# Fitting a helical minibinder to a DUF721 domain-containing protein

A surface that mixes hydrocarbon with polar groups poses a double problem: a binder has to cover the greasy side chains while compensating any polar atoms that it strips of water. The site on this DUF721 domain-containing protein, from an Actinomycetota bacterium, was such a surface. Its helices presented leucines, an isoleucine and a tyrosine alongside polar and charged residues, and an N-terminal loop offered both nonpolar side chains and exposed backbone.

Target sequence: MEMLGQTLKETLEKIGLEITYEVNLLQTKWEEVVGKNAAKNSRPMTIKNRILIVETSSPAWSHRLTMMKKEILDKAIVGEEKLKDVRFTASLPTKKAINS

Starting binder, 88 residues: HNFSPRERRRRIRYNRLAIRTIKILMRQLRREYRRYMRAARRREEENGDAAAEIAEEAKAYKKRYKQQMHALKNLRRSARRKLFDALN

The two are predicted to dock like this:
Amino acid sequence: MEMLGQTLKETLEKIGLEITYEVNLLQTKWEEVVGKNAAKNSRPMTIKNRILIVETSSPAWSHRLTMMKKEILDKAIVGEEKLKDVRFTASLPTKKAINS
Amino acid sequence: HNFSPRERRRRIRYNRLAIRTIKILMRQLRREYRRYMRAARRREEENGDAAAEIAEEAKAYKKRYKQQMHALKNLRRSARRKLFDALN
Repeated sequence: MEMLGQTLKETLEKIGLEITYEVNLLQTKWEEVVGKNAAKNSRPMTIKNRILIVETSSPAWSHRLTMMKKEILDKAIVGEEKLKDVRFTASLPTKKAINS
Repeated sequence: HNFSPRERRRRIRYNRLAIRTIKILMRQLRREYRRYMRAARRREEENGDAAAEIAEEAKAYKKRYKQQMHALKNLRRSARRKLFDALN
């Protein structure tokens, strides 16, 4: 069975958008990957060396999602090349006092 | 913003190419999707005993199509924004 969009990777890579596309795709399907509550408290931000970097709303969420790493990697399908790993880091909230 | 003239020209050229390329990819993805769905409908009609399974596969395929199309639209929107910024 042919996978939808199998030829997109090469073309997007040629114009430097393949990683950005994969991140956007994961963001679009993130609730499917981690579940509703976790999706409200986390967001895929970038992929570096096939490692997905996910920001979370708190250290507690980072810990919870790290314990689910295997399930997340199995569901985070963005193309033929699998992600090697996923890492979670709690980001500091953006505050109005940092408006410069 | 603070782009040198050389950097501005590079950003304009790149984002115009990106927008055109993304549009081509969206068209290709749509053609792939339509081809699959026509074939799935024929398989469903020809294989009554397996019709429910075929319909579930088509539903999953449609979901993947919508997800990939949405991601491409986000890329196009970003490229359009960057092009606008470089032109102004």

All structures and outcomes were computed, with effects on binding inferred from modelled complexes and never measured.

In the starting model, the binder's first helix ran along the target from L4 to I15. Its second helix reached target L4 and lay along the stretch from T20 to E32. Each trial mutated the current lead, initially this starting design, and was compared with it. All mutations were in the binder.

## Trial 1: L25Y/K63R

The L25Y/K63R variant ranked far lower than the starting design. Binder L25 had nestled against target L8, T11 and L12, while K63 had formed a salt bridge with target E32. The variant could not be placed reliably on the target. Since arginine keeps the positive charge, the bulkier, more polar tyrosine was the likelier cause, although the mutations were not separated.

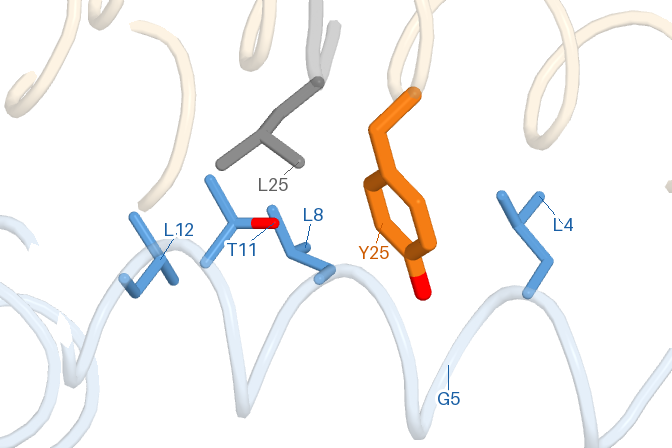
L25Y near target L8, T11 and L12, with the old side chain in gray, the new one in orange and target residues in blue. Only one of the repeated predictions is pictured each time, with dashes for its possible hydrogen bonds; the description keeps to bonds found in a majority of the models.

## Trial 2: Q68F

With Q68F, predicted affinity fell sharply. On the binder's second helix, Q68 had both rested against target L4 and hydrogen-bonded to its backbone. Phenylalanine gave no dependable model of the complex. Its ring offers nonpolar surface but cannot replace that hydrogen bond, which suggested that the amide mattered here.

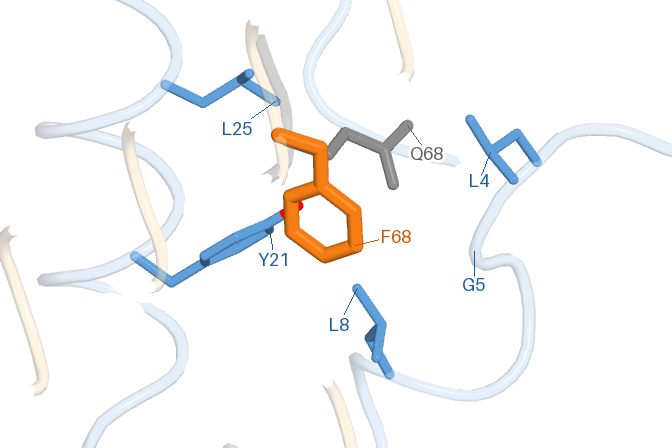
Q68F laid onto the earlier design's pose, beside target L4, G5, L8 and Y21.

## Trial 3: Q28E

Q28E made the modelled interaction stronger, and the variant became the current lead. Q28, on the first helix, had only grazed target T7, and the glutamate made no persistent contact. Binder Q67 also lost its hydrogen bond to target E32. The contacts did not explain the gain.

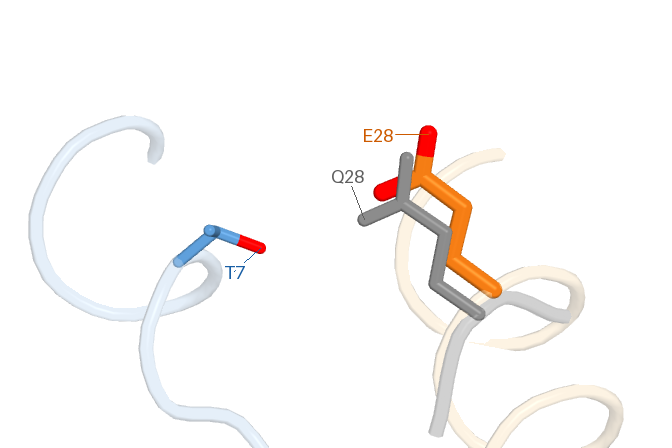
Q28E beside target T7.

## Trial 4: Y14F/L72V

The pair Y14F/L72V ranked lower than the current lead and was dropped. Without its hydroxyl, binder residue 14 exchanged a hydrogen bond to the backbone of target I15 for packing against target L17. On the second helix, L72 had touched target L8 and Y21, but the shorter valine reached only Y21.

Binder Q67 regained its bond to target E32, while binder E32 and Q68 lost their bonds to the backbone of target G5 and L4, respectively. Poorer backbone recognition and thinner packing may both have contributed.

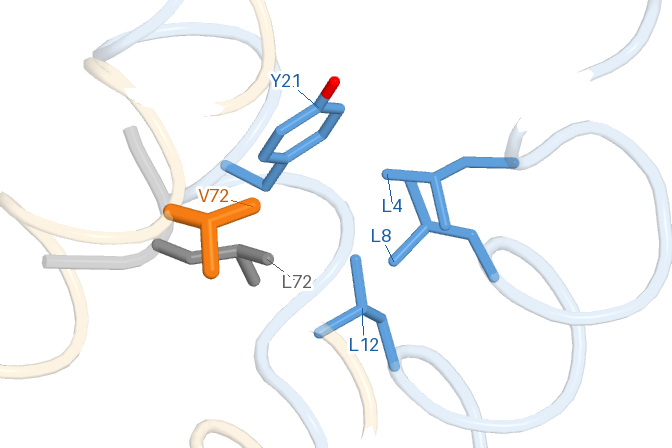
L72V among target L4, L8, L12 and Y21.

## Trial 5: I24R/R64A/S78Q

Predicted affinity rose with I24R/R64A/S78Q, and all three mutations joined Q28E in the current lead. On the second helix, S78 had lacked a stable partner, whereas the longer glutamine hydrogen-bonded to target N24. The new binder R24 merely brushed target T11, and A64 gave up the contact that arginine had made with target M1. The pairing of two amides was a plausible source of the gain, but no variant isolated it.

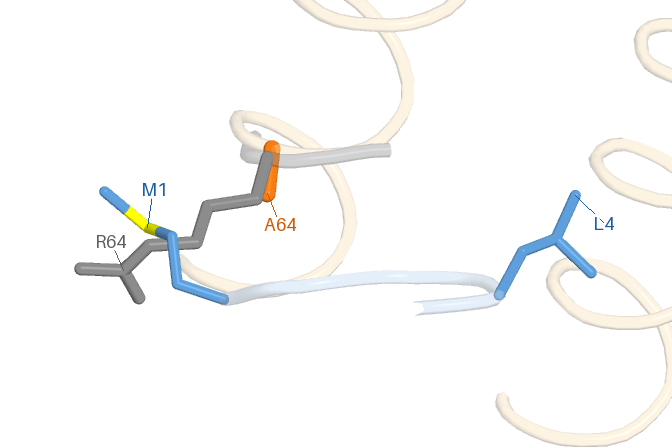
R64A near target M1 and L4.

## Trial 6: Y61R

Y61R left the modelled interaction much weaker and was not kept. Binder Y61 had packed against target L4 in the starting design but had no lasting contact in the current lead. Direct contacts therefore did not explain why the variant lacked a well-defined binding mode. The aromatic ring may have supported the binder's own helices near the target's loop.

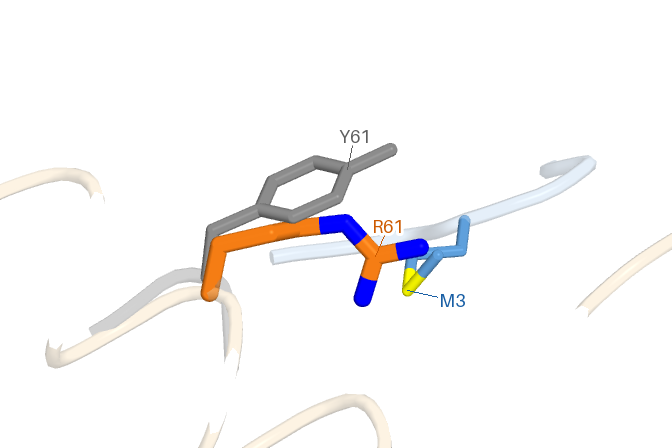
Y61R superimposed on the earlier design's pose, near target M3.

## Trial 7: A39S/N74A

The A39S/N74A variant ranked higher and took over as the current lead. Binder residue 39 made no sustained target contact as either alanine or serine. On the second helix, A74 lay against target N24, just as asparagine had. A methyl group may have been cheaper to desolvate than an amide, but the unchanged contacts left both the cause and the responsible mutation uncertain.

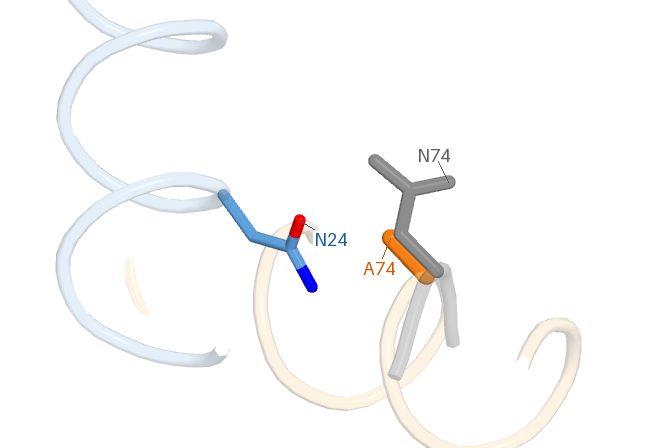
N74A next to target N24.

## Trial 8: S4T/R6A

After S4T/R6A, predicted affinity fell steeply, and the pair was discarded. Binder position 4 lay in the N-terminal loop and position 6 in the first helix, and neither engaged the target before or after mutation. Nevertheless, the binder shifted on the target, and its Q67 lost contact with target K29. An altered start to the helix was one possible reason, though the local contacts offered no explanation.

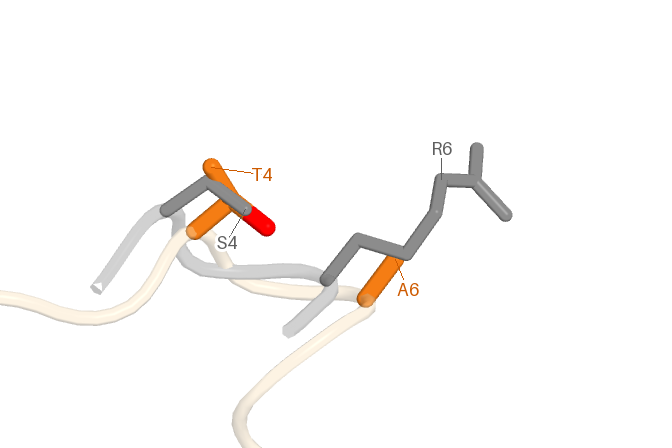
S4T and R6A, with no target residue close enough to be drawn.

## Trial 9: R43H/Q68A/A71G

R43H/Q68A/A71G ranked far below the current lead. Binder R43 had made no steady contact, but Q68 had bonded to the backbone of target L4, and A71 had sat against target Y21, N24 and L25. No reliable complex emerged for the variant. It lacked both the amide and the methyl group, and glycine also tends to destabilize helices, so several causes were possible.

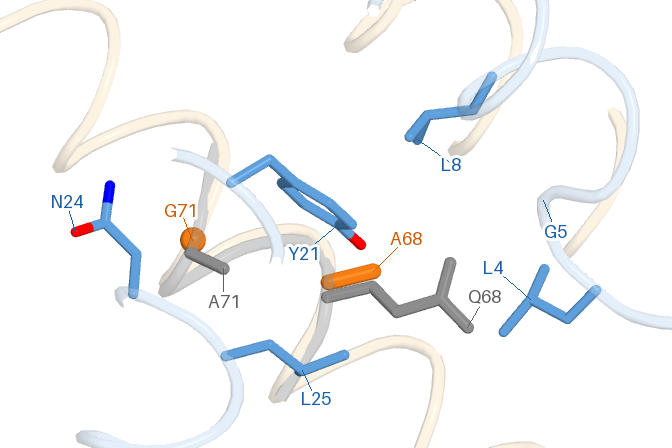
Q68A and A71G laid onto the earlier design's pose, with target L4, Y21, N24 and L25.

## Trial 10: Q68A

On its own, Q68A made the modelled interaction far weaker. Alanine could not supply the hydrogen bond to the backbone of target L4 and offered less surface for packing, and the binder's placement again became uncertain. This mutation was thus sufficient for a loss like that in trial 9, leaving the effect of A71G unknown. With both a large and a small nonpolar replacement disfavored, glutamine's reach and polar tip appeared important.

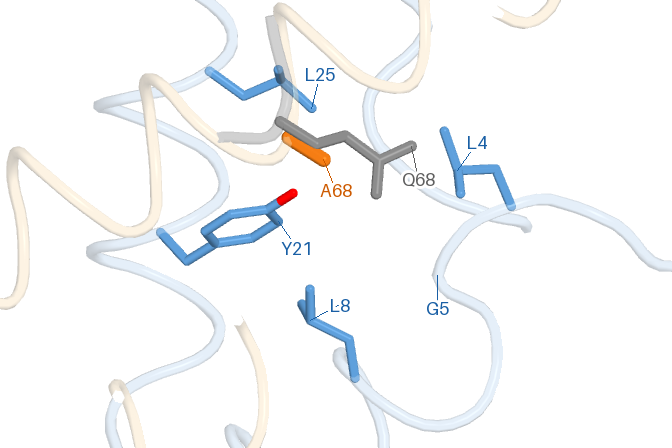
Q68A overlaid on the earlier design's pose, near target L4, G5 and L8.

## Trial 11: A74W/Q78M

Predicted affinity fell with A74W/Q78M, so the current lead stood. Tryptophan kept the contact with target N24 and added target T20. Methionine also settled against T20, but glutamine's hydrogen bond to N24 was gone. Elsewhere, binder Y14 gained packing against target I15, and binder L75 lost touch with target L17. The added nonpolar bulk apparently did not compensate for what it displaced at this polar patch.

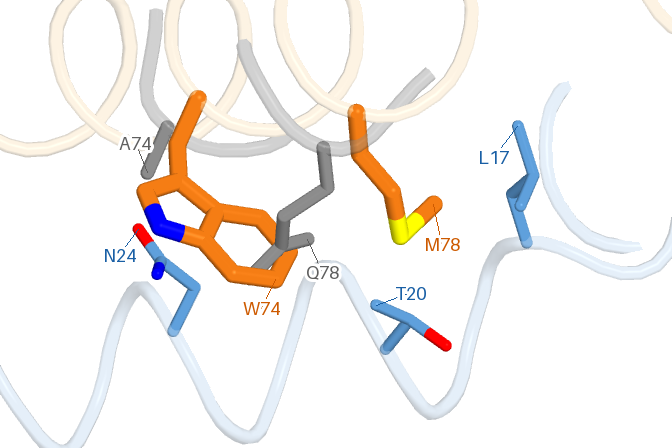
A74W and Q78M beside target L17, T20 and N24.

## Trial 12: R24Q/E32M/A71Q

The combination R24Q/E32M/A71Q ranked much lower and was set aside. Binder R24 had only skimmed target T11, whereas binder E32 had packed against target L4 and bonded to the backbone of G5. The variant yielded no trustworthy arrangement from which to read new contacts. Methionine could not reproduce the carboxylate's hydrogen bond, and glutamine may have crowded the space that A71 had occupied against target Y21, N24 and L25.

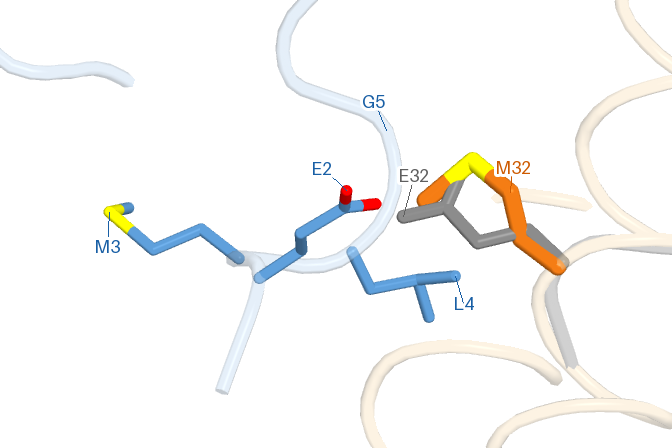
E32M placed on the earlier design's pose, beside target E2, M3, L4 and G5.

## Trial 13: Q67R/L75R

With Q67R/L75R, the modelled interaction became far weaker, and neither arginine was retained. Binder Q67 had lain against target T28 and K29 and hydrogen-bonded to target E32. Binder L75 had fitted among target L12, L17, T20 and Y21. The variant had no convincing position on the target. Burying a charge in that largely nonpolar cluster was probably costly, although R67 might also have been repelled by target K29.

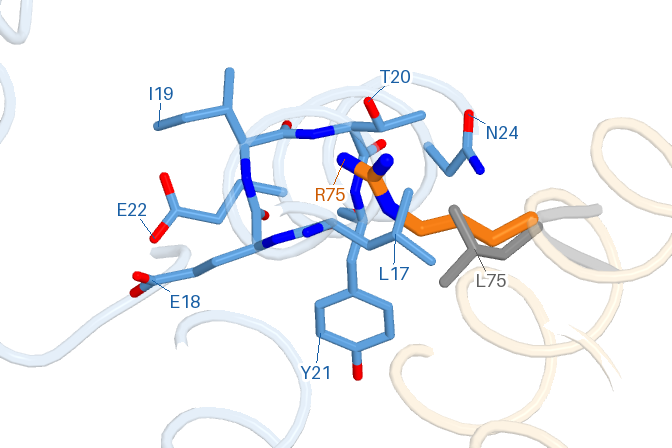
L75R laid onto the earlier design's pose, near target L17, T20, Y21 and N24.

## Trial 14: I54A/A71V

I54A/A71V ranked lower and was not carried forward. Binder position 54 had no regular target partner in either form, and V71 touched the same target residues as alanine: Y21, N24 and L25. Other contacts changed, however. Binder Y14 and L17 gained packing against target I15, as did binder L29 against target M3, while binder Y61 left target L4.

The hydrogen bonds from binder E32 to target G5 and from binder Q67 to target E32 also disappeared. The branched valine may have nudged the helices out of alignment, though an effect of I54A on the binder's fold could not be excluded.

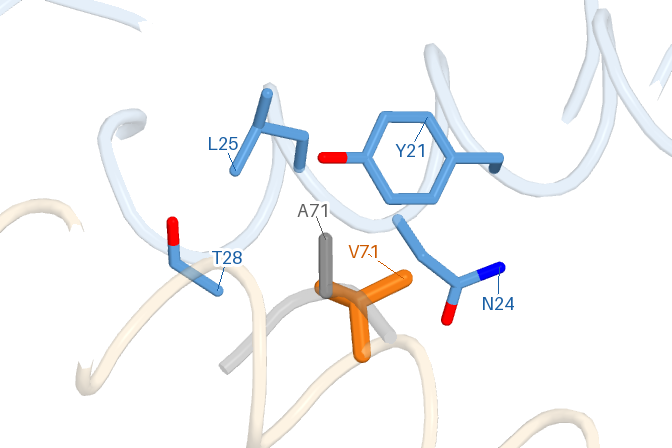
A71V against target Y21, N24, L25 and T28.

## Trial 15: I22F/L25V/Q68W

A large fall in predicted affinity followed I22F/L25V/Q68W, leaving the current lead unchanged. Binder I22 had made only glancing contact with target L17, but binder L25 had covered target L8, T11 and L12, and Q68 had bonded to the target's loop. The new complex was too uncertain to interpret. Loss of the glutamine fitted the earlier results at position 68, and the shorter valine or larger phenylalanine may have added to the cost.

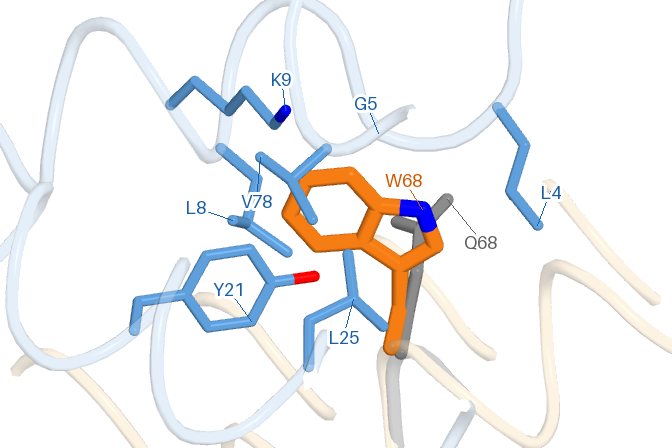
Q68W superimposed on the earlier design's pose, among target L4, G5, L8, Y21 and L25.

## Trial 16: L25M/H70S/L75F

The L25M/H70S/L75F variant ranked far lower and was not adopted. Binder L25 and L75 had met target L12 and its neighbors from separate helices, while H70 had leaned on target T28. No binding geometry could be assigned with confidence afterward. Both leucine replacements were nonpolar, hinting that shape mattered as well as greasiness, but shortening H70 could also have been responsible.

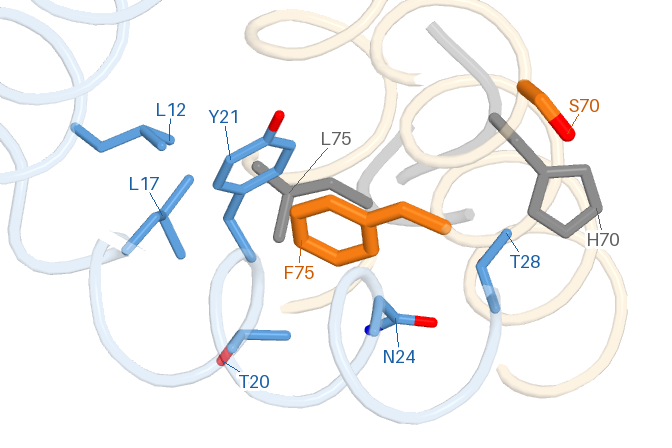
L75F and H70S with target L12, L17, T20, Y21, N24 and T28.

## The final design

The best design overall came from trial 7 and carried I24R/Q28E/A39S/R64A/N74A/S78Q. It ranked far higher than the starting design, and its interface was predicted with confidence.

Final binder sequence: HNFSPRERRRRIRYNRLAIRTIKRLMRELRREYRRYMRSARRREEENGDAAAEIAEEAKAYKKAYKQQMHALKALRRQARRKLFDALN

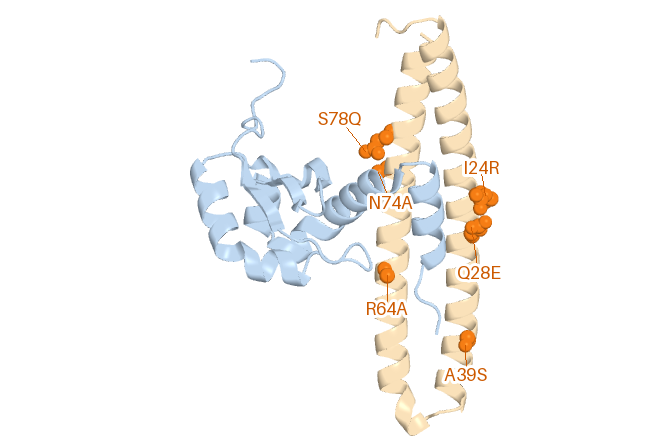
The whole final complex, with the target in pale blue, the binder in pale orange and side chains that differ from the start as orange spheres.

## What this target asked of a binder

The predictions favored a closely fitted aliphatic center. Binder L25, L72 and L75 together covered target L8, L12, L17 and Y21, while binder L29, Y61 and Y65 gathered around target L4. Alanine suited binder positions 71 and 74, against the target helix bearing N24, with H70 nearby on target T28. These preferences were inferred largely from contacts and combined mutations.

Around that center, the models favored polar side chains long enough to reach specific partners. The clearest case was glutamine at binder position 68, bonded to the backbone of target L4. Binder E32 and Y14 likewise engaged the backbone of target G5 and I15. Binder Q78 paired with target N24, and binder K63 and Q67 with target E32.

The predictions disfavored nonpolar replacements for Q68 and arginine at binder position 61, each tested alone. They also disfavored combinations that reshaped the central leucines, put charge at 75, enlarged 71, added nonpolar bulk at 74 and 78, or altered S4 and R6. The designs that rose in rank left the center intact and changed only its edges or positions beyond them.